Reshaping a minibinder against a nicotinamidase-related amidase

The starting design is a 94-residue minibinder that lays one strand alongside a strand of its target, a nicotinamidase-related amidase from Gammaproteobacteria, possibly a single domain of it.

Target: MEPLATNAALVIVGVITNNSVEATVRSGGNLGLDVIVAADACFTFDQADLSGRLWPAEDVHALSLSNLAMDYARVFQTSEILASH

Starting design: LRSLRIVEEGDVTFAEVEVDDGDDRLTRRAGVRDNRLVVEAEYTGPSPRPLTNPFNVVVIIAFTDERLVLTVTVQTPDGFIAQAQRVRPIDRDQ

Modelled complex:
């Protein structure tokens, strides 16, 4: 019959927020899965752009998650995920 | 990459990834402890310093009414990829 994956919510955490986390979330969203990112459980680093300007990790993280929230995933704190199931 | 495994100790289930970074050791753990999501990182080495080789560690936690599927993927800066997965019934042993 149908696989249980159609009932599943995916919670994605890890490092690096703007790298593999973002790639995984976008893949899940493109497959139509219910993707949730735990914002307080993802981490990144200070990152230089191509011009050499250094962007603080907090800005890199926030922008990456904001981009994902546009159309790929819901972004919550861990406590919010546990409260809502 | 030194080790990649999924560990259960009591009511804690987590993925443990350990890598060498020169003379240093980096351990990352992600999973579920007491029905709470946890992500921890530990740096152990001769002196504290920022990571020199950014590793990607992604944990996917899939919840259904009956089970939890934990998938951990590690990608090293040189492109090596390793993966481990565990399926665990939820609300069984807590």
């Amino acid at each position: 019959m149908e696989p249980l994956a159609t009932n599943a919510a995916l919670v994605i955490v890890g490092v690096i927020t703007n790298n593999s986390v973002e790639a995984t979330v976008r893949s899940g969203g493109n497959l139509g899965l219910d993707v949730i990112v735990a914002a307080d459980a993802c981490f990144t680093f200070d990152q230089a752009d191509l011009s050499g300007r250094l962007w603080p990790a907090e800005d890199v993280h926030a922008l990456s998650l904001s981009n994902l929230a546009m159309d790929y995933a819901r972004v919550f704190q861990t406590s919010e995920i546990l409260a809502s199931h | 990459l030194r080790s990649l495994r999924i560990v259960e100790e009591g009511d804690v289930t987590f993925a443990e990834v350990e890598v060498d970074d020169g003379d240093d050791r980096l351990t990352r753990r992600a999973g579920v402890r007491d029905n709470r999501l946890v992500v921890e990182a530990e740096y152990t080495g001769p002196s504290p310093r920022p990571l020199t080789n950014p590793f990607n560690v992604v944990v996917i936690i899939a919840f259904t009414d009956e089970r939890l599927v934990l998938t951990v993927t590690v990608q090293t800066p040189d492109g090596f990829i390793a993966q481990a997965q565990r399926v665990r019934p939820i609300d069984r042993d807590q």

Binder residues V57, V59, I61 and F63 form backbone hydrogen bonds with target V15, V13, V11 and A9. Along the same binder strand, N56 hydrogen-bonds to target I16 and S20, while V58 and I60 lean on the target helix carrying T24. From a second strand, binder L37 meets target T78 and I81, and binder V39 meets target V13, A41 and F43.

All structures and outcomes here come from a structure prediction model, so real binding may differ. Each variant makes one or more swaps in the template, the best binder so far, and is compared with it.

1. P54A leaves computed binding about the same. The binder's loop proline rests against target I16 and F45. With alanine the model cannot place the binder reliably, so the fate of those contacts is unclear. The template keeps proline.

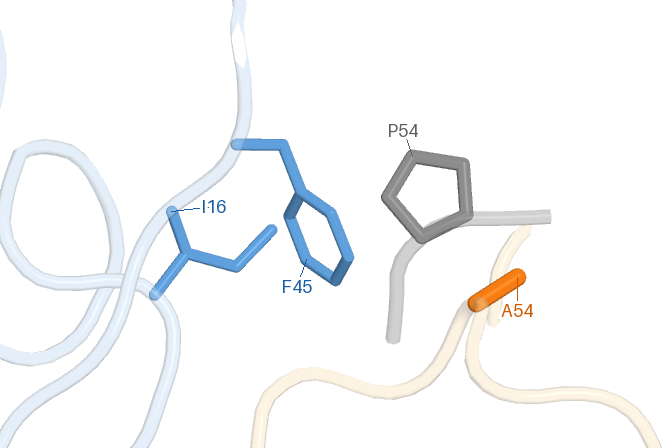
P54A beside target I16 and F45, with the old side chain gray, the new one orange and target residues blue. Each close-up shows one of several predicted models, with close polar atoms joined by dashes; the text goes by what most predictions agree on, which may be fewer bonds.

2. R28E+A41F is predicted to bind more tightly and becomes the template. Binder R28 lies against target V15, whereas glutamate only grazes G14 and V15. At binder strand position 41, alanine has no lasting contact, but phenylalanine reaches target V15 and F43. Covering this hydrophobic patch plausibly helps, though neither swap is tested alone.

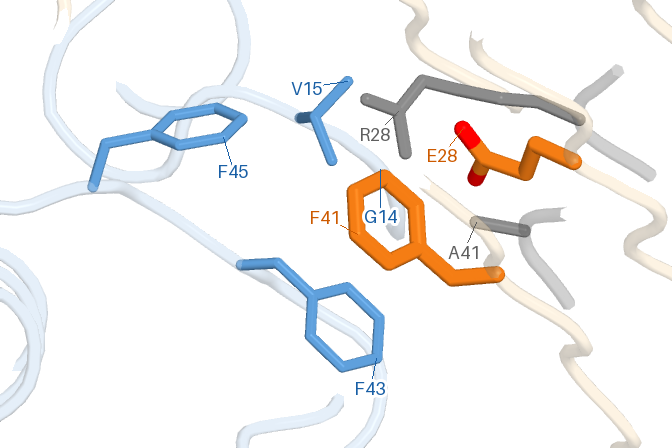
R28E+A41F with target G14, V15, F43 and F45.

3. With E28S+I60L, computed binding goes down, and neither swap is kept. In the template, binder I60 sits against target L10 and T24, while E28 hardly reaches the target. The variant's placement is uncertain. Leucine may suit the pairing strand less than beta-branched isoleucine, but its effect cannot be separated from serine's.

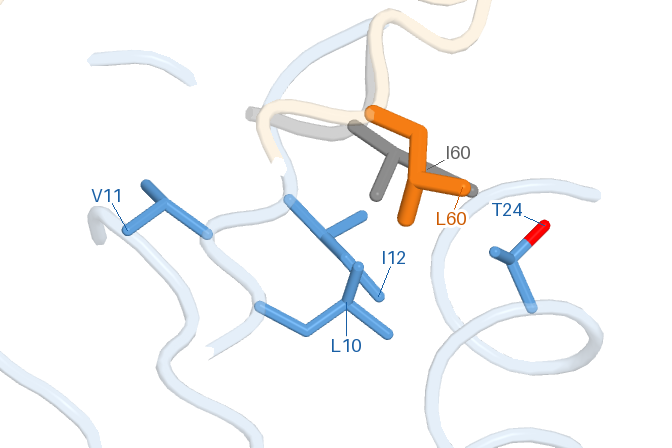
I60L with target L10, V11, I12 and T24.

4. Y43R lowers computed binding, so tyrosine stays. Its ring extends from a binder strand to target F45, whereas arginine finds no stable partner. Binder V32 and F63 also lose touch with target L82. A flexible, charged chain is probably a poor substitute for a ring beside phenylalanine.

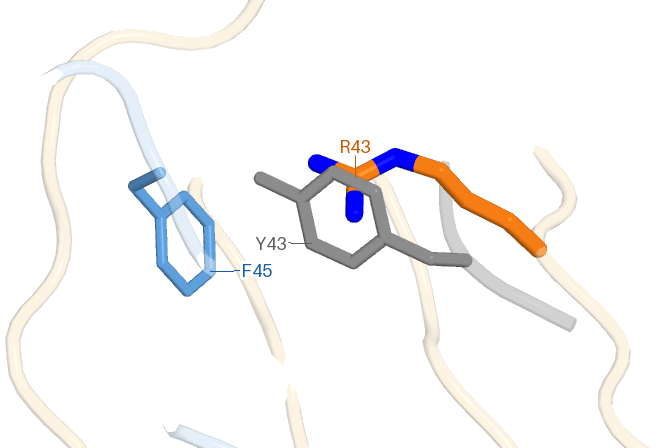
Y43R near target F45, with the old binder laid onto the new pose.

5. R49K makes little difference to computed binding and is not adopted. The loop arginine touches target F45, and lysine does not. Binder L51 picks up F45 while binder F55 lets go of target V15 and F45, so the loop may simply be trading contacts.

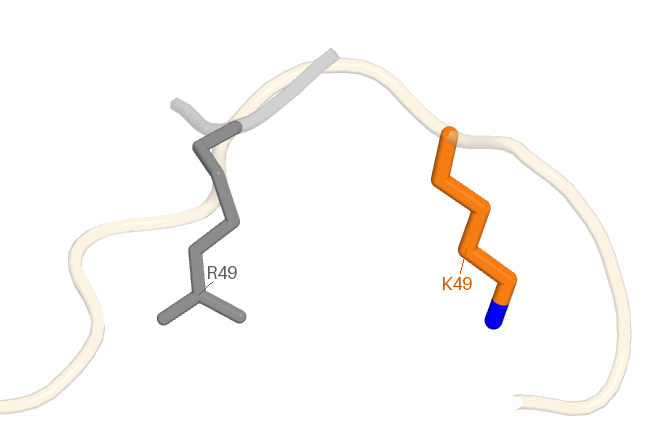
R49K, with the old binder superimposed on the new pose.

6. The V39L variant is predicted to bind more weakly and is dropped. Valine on this binder strand touches target A41, but leucine meets target T78 instead, and binder V32 and F55 lose contacts. The longer side chain seems to fit this spot less well, despite being hydrophobic too.

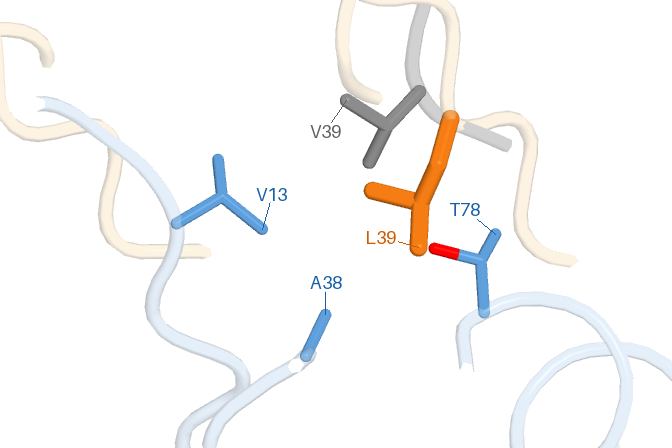
V39L among target V13, A38 and T78, with the old binder laid onto the new pose.

7. A30S+V59P sends computed binding sharply down, leaving the template unchanged. Binder A30 only brushes target V13, while binder V59 both touches it and bonds to its backbone. The variant has no dependable pose. Proline lacks the amide hydrogen used in strand pairing, which makes it the likelier cause, although it is not tested alone.

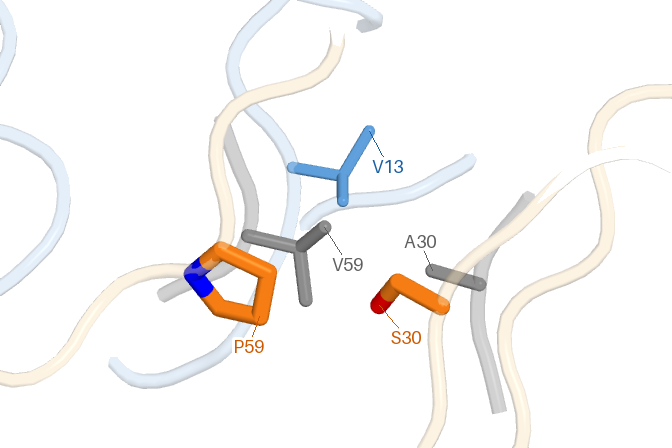
A30S+V59P next to target V13.

8. Computed binding falls with V32A, and valine is retained. From its binder strand, valine reaches target L82; alanine does not, and binder F63 loses L82 too. Binder L26 and E28 gain contacts with target V15 and G14 respectively, but these apparently cannot make up for the lost hydrophobic cover.

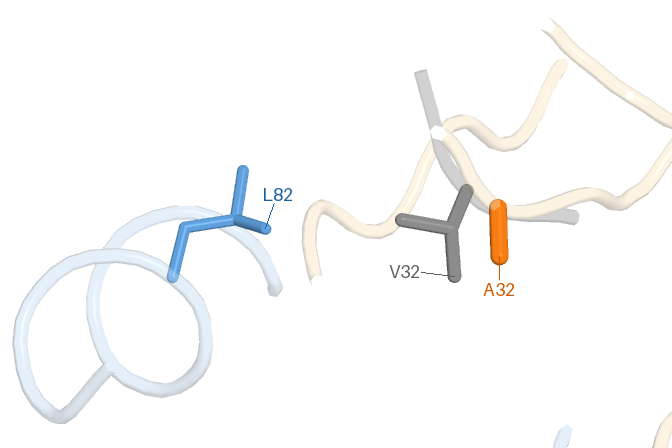
V32A beside target L82.

9. D91P raises computed binding and joins the template. Neither residue at this binder loop position has a lasting contact with the target, and binder F55 loses its hold on target V15 and F45. The contacts do not explain the gain, though proline may stiffen the loop.

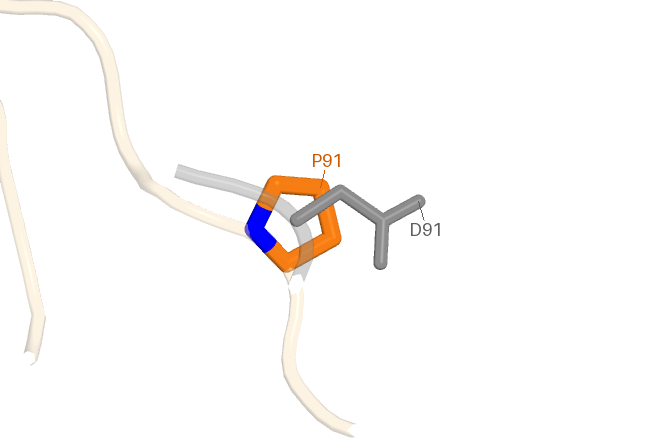
The binder's D91P swap in close-up.

10. For F55P, the prediction is weaker binding, so the swap is discarded. Both residues merely skim target V15 and I16. Binder P54 and N56 gain contacts, while binder P48 loses target D46 and binder R49 loses target F45. Proline may be reshaping this interface loop unfavorably.

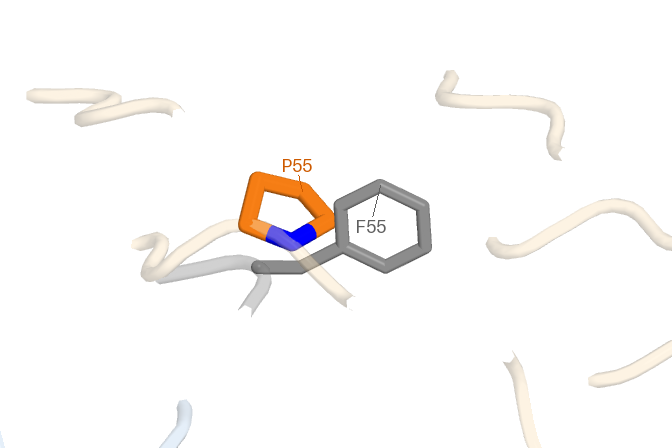
The binder's F55P swap in close-up.

11. E28F is predicted to bind more tightly and is carried forward. Where glutamate hardly reaches target G14 and V15, phenylalanine settles against target V13, G14 and F43. Glycine has no side chain, which probably leaves room for a flat ring among these nonpolar neighbors.

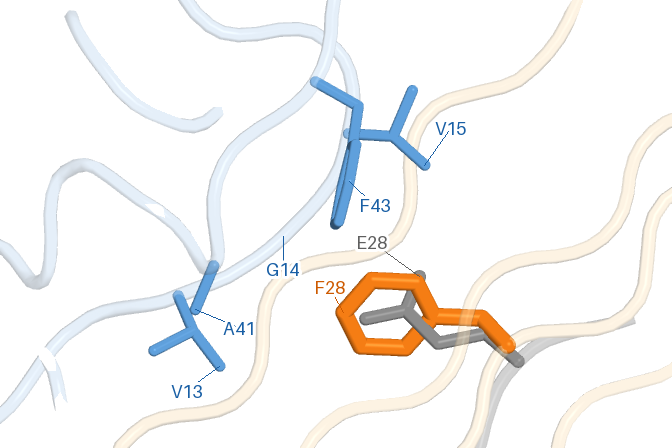
E28F with target V13, G14, V15, A41 and F43.

12. Computed binding holds roughly steady with Y43W, and the template keeps tyrosine. Either ring contacts target F45, which binder L51 also reaches in this variant. Together with Y43R, this suggests that an aromatic side chain matters here and that a larger one adds little.

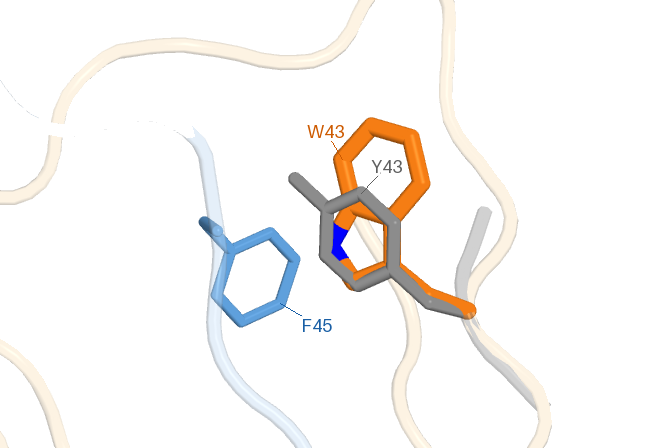
Y43W beside target F45.

13. V39F+V58S is predicted to bind far more weakly and is set aside. In the template, binder V39 nestles among target V13, A41 and F43, and binder V58 lies against target S20, V21 and T24. The model finds no convincing placement for the variant. Phenylalanine may crowd the first site, as leucine may have, and serine gives up nonpolar surface at the second; either or both could be responsible.

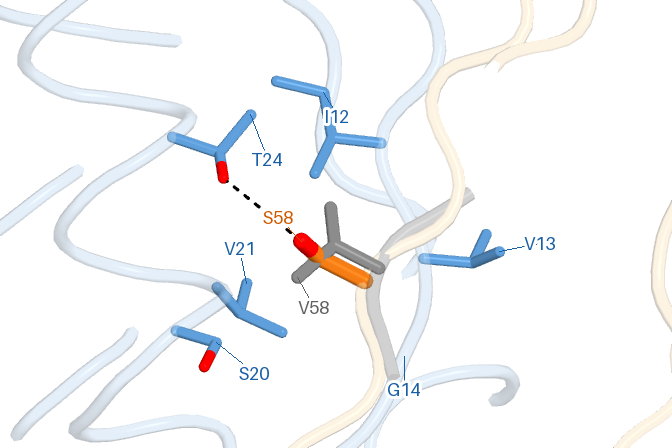
V58S with target I12, V13, G14, S20, V21 and T24.

14. With V32H, computed binding drops steeply, so valine stays. Like alanine, histidine loses target L82, and a new contact between binder L51 and target F45 does not compensate. A polar ring probably suits this hydrophobic spot poorly, though the contacts alone do not explain the larger fall.

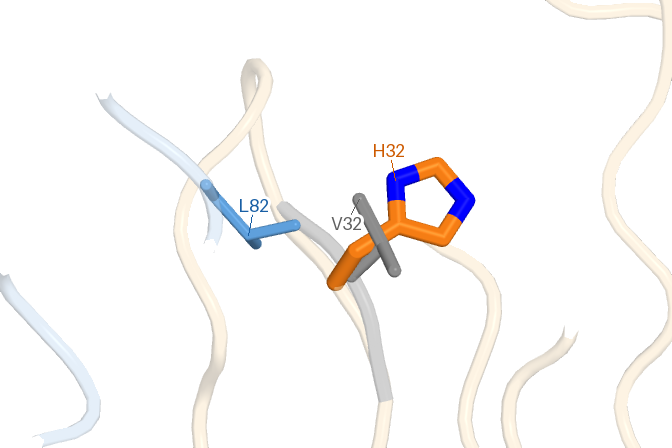
V32H beside target L82.

15. P50R increases computed binding and enters the template. Proline only grazes target F45 and D46, and arginine adds just a light touch on target L54. The larger change is next door, where binder R49 gains a backbone hydrogen bond with target D46 and salt bridges to target D46 and E58. The benefit appears indirect: replacing proline may let the loop present R49 to these acids.

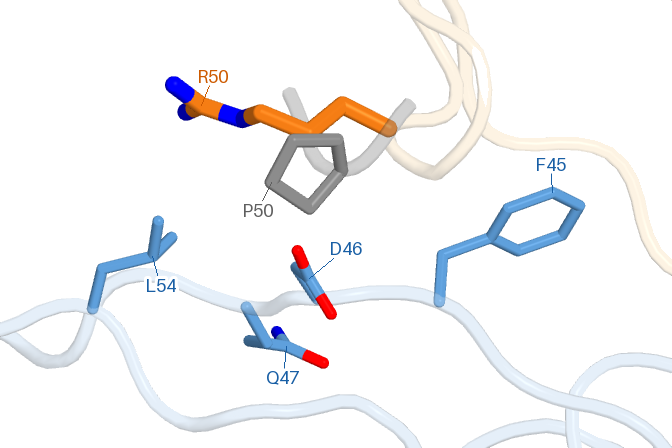
P50R with target F45, D46, Q47 and L54.

16. N35S takes computed binding down and is not kept. The loop asparagine brushes target L82, A83 and S84, and serine no longer reaches S84. Elsewhere, despite some new contacts, binder R49 loses its backbone bond to target D46 and its salt bridge to target E58, and binder L51 leaves target I16. These losses may explain the decline, but their link to the swap is unclear.

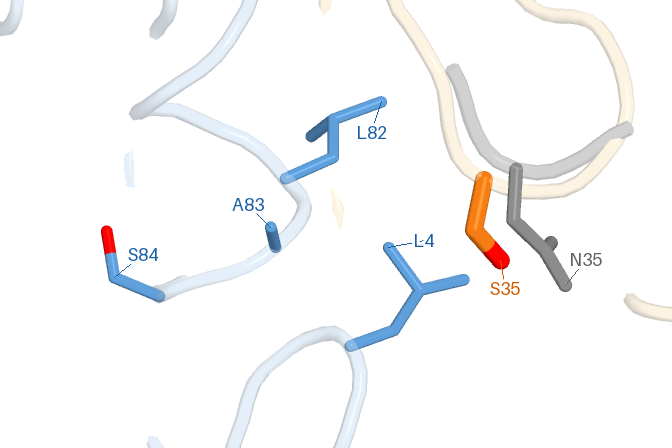
N35S near target L4, L82, A83 and S84.

17. The L37M variant is predicted to bind more weakly, and leucine remains. Methionine keeps this strand position's contact with target T78 and adds target V11, while binder N56 loses its close fit against target I16. The extra reach may not repay that loss or the cost of ordering a more flexible chain.

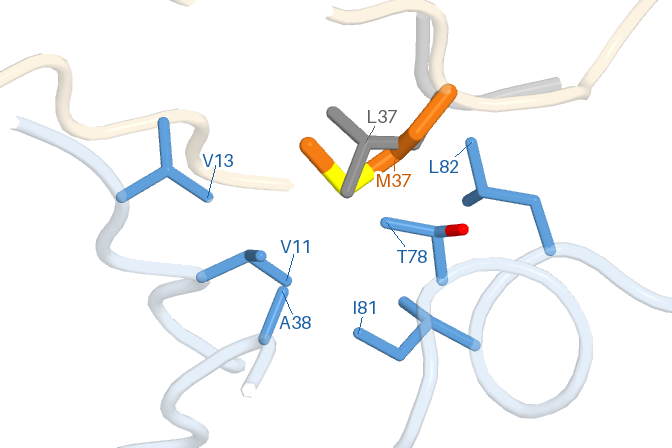
L37M among target V11, V13, A38, T78, I81 and L82.

The best design is variant 15, which differs from the start by R28F+A41F+P50R+D91P. It is predicted to bind far more tightly than the starting design, and its interface is modelled with confidence.

Final design: LRSLRIVEEGDVTFAEVEVDDGDDRLTFRAGVRDNRLVVEFEYTGPSPRRLTNPFNVVVIIAFTDERLVLTVTVQTPDGFIAQAQRVRPIPRDQ

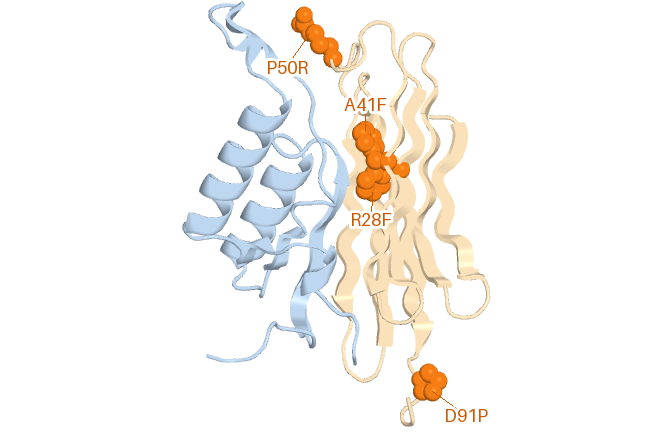
The final complex, with the target pale blue, the binder pale orange and the side chains that differ from the start as orange spheres.

Against this target, the predictions favor an unbroken pairing strand, with binder V57, V59 and I61 bonded to the backbone of target V15, V13 and V11. Binder N56 supplies further hydrogen bonds, and the branched hydrophobic residues V58 and I60 face the target helix. Aromatic rings at binder positions 28, 41 and 43 cover the target's nonpolar surface at V13 to V15, F43 and F45. Aliphatic residues are preferred elsewhere on the binder, with valine at 32 and 39 and leucine at 37. In the loops, the model favors binder R49 paired with target D46 and E58, as seen with arginine at binder position 50, and proline at 91 for reasons the contacts do not reveal.

The predictions argue against alanine or histidine at binder position 32, serine at 35, methionine at 37, extra bulk at 39, arginine at 43, and proline at 55 or, most likely, within the pairing strand.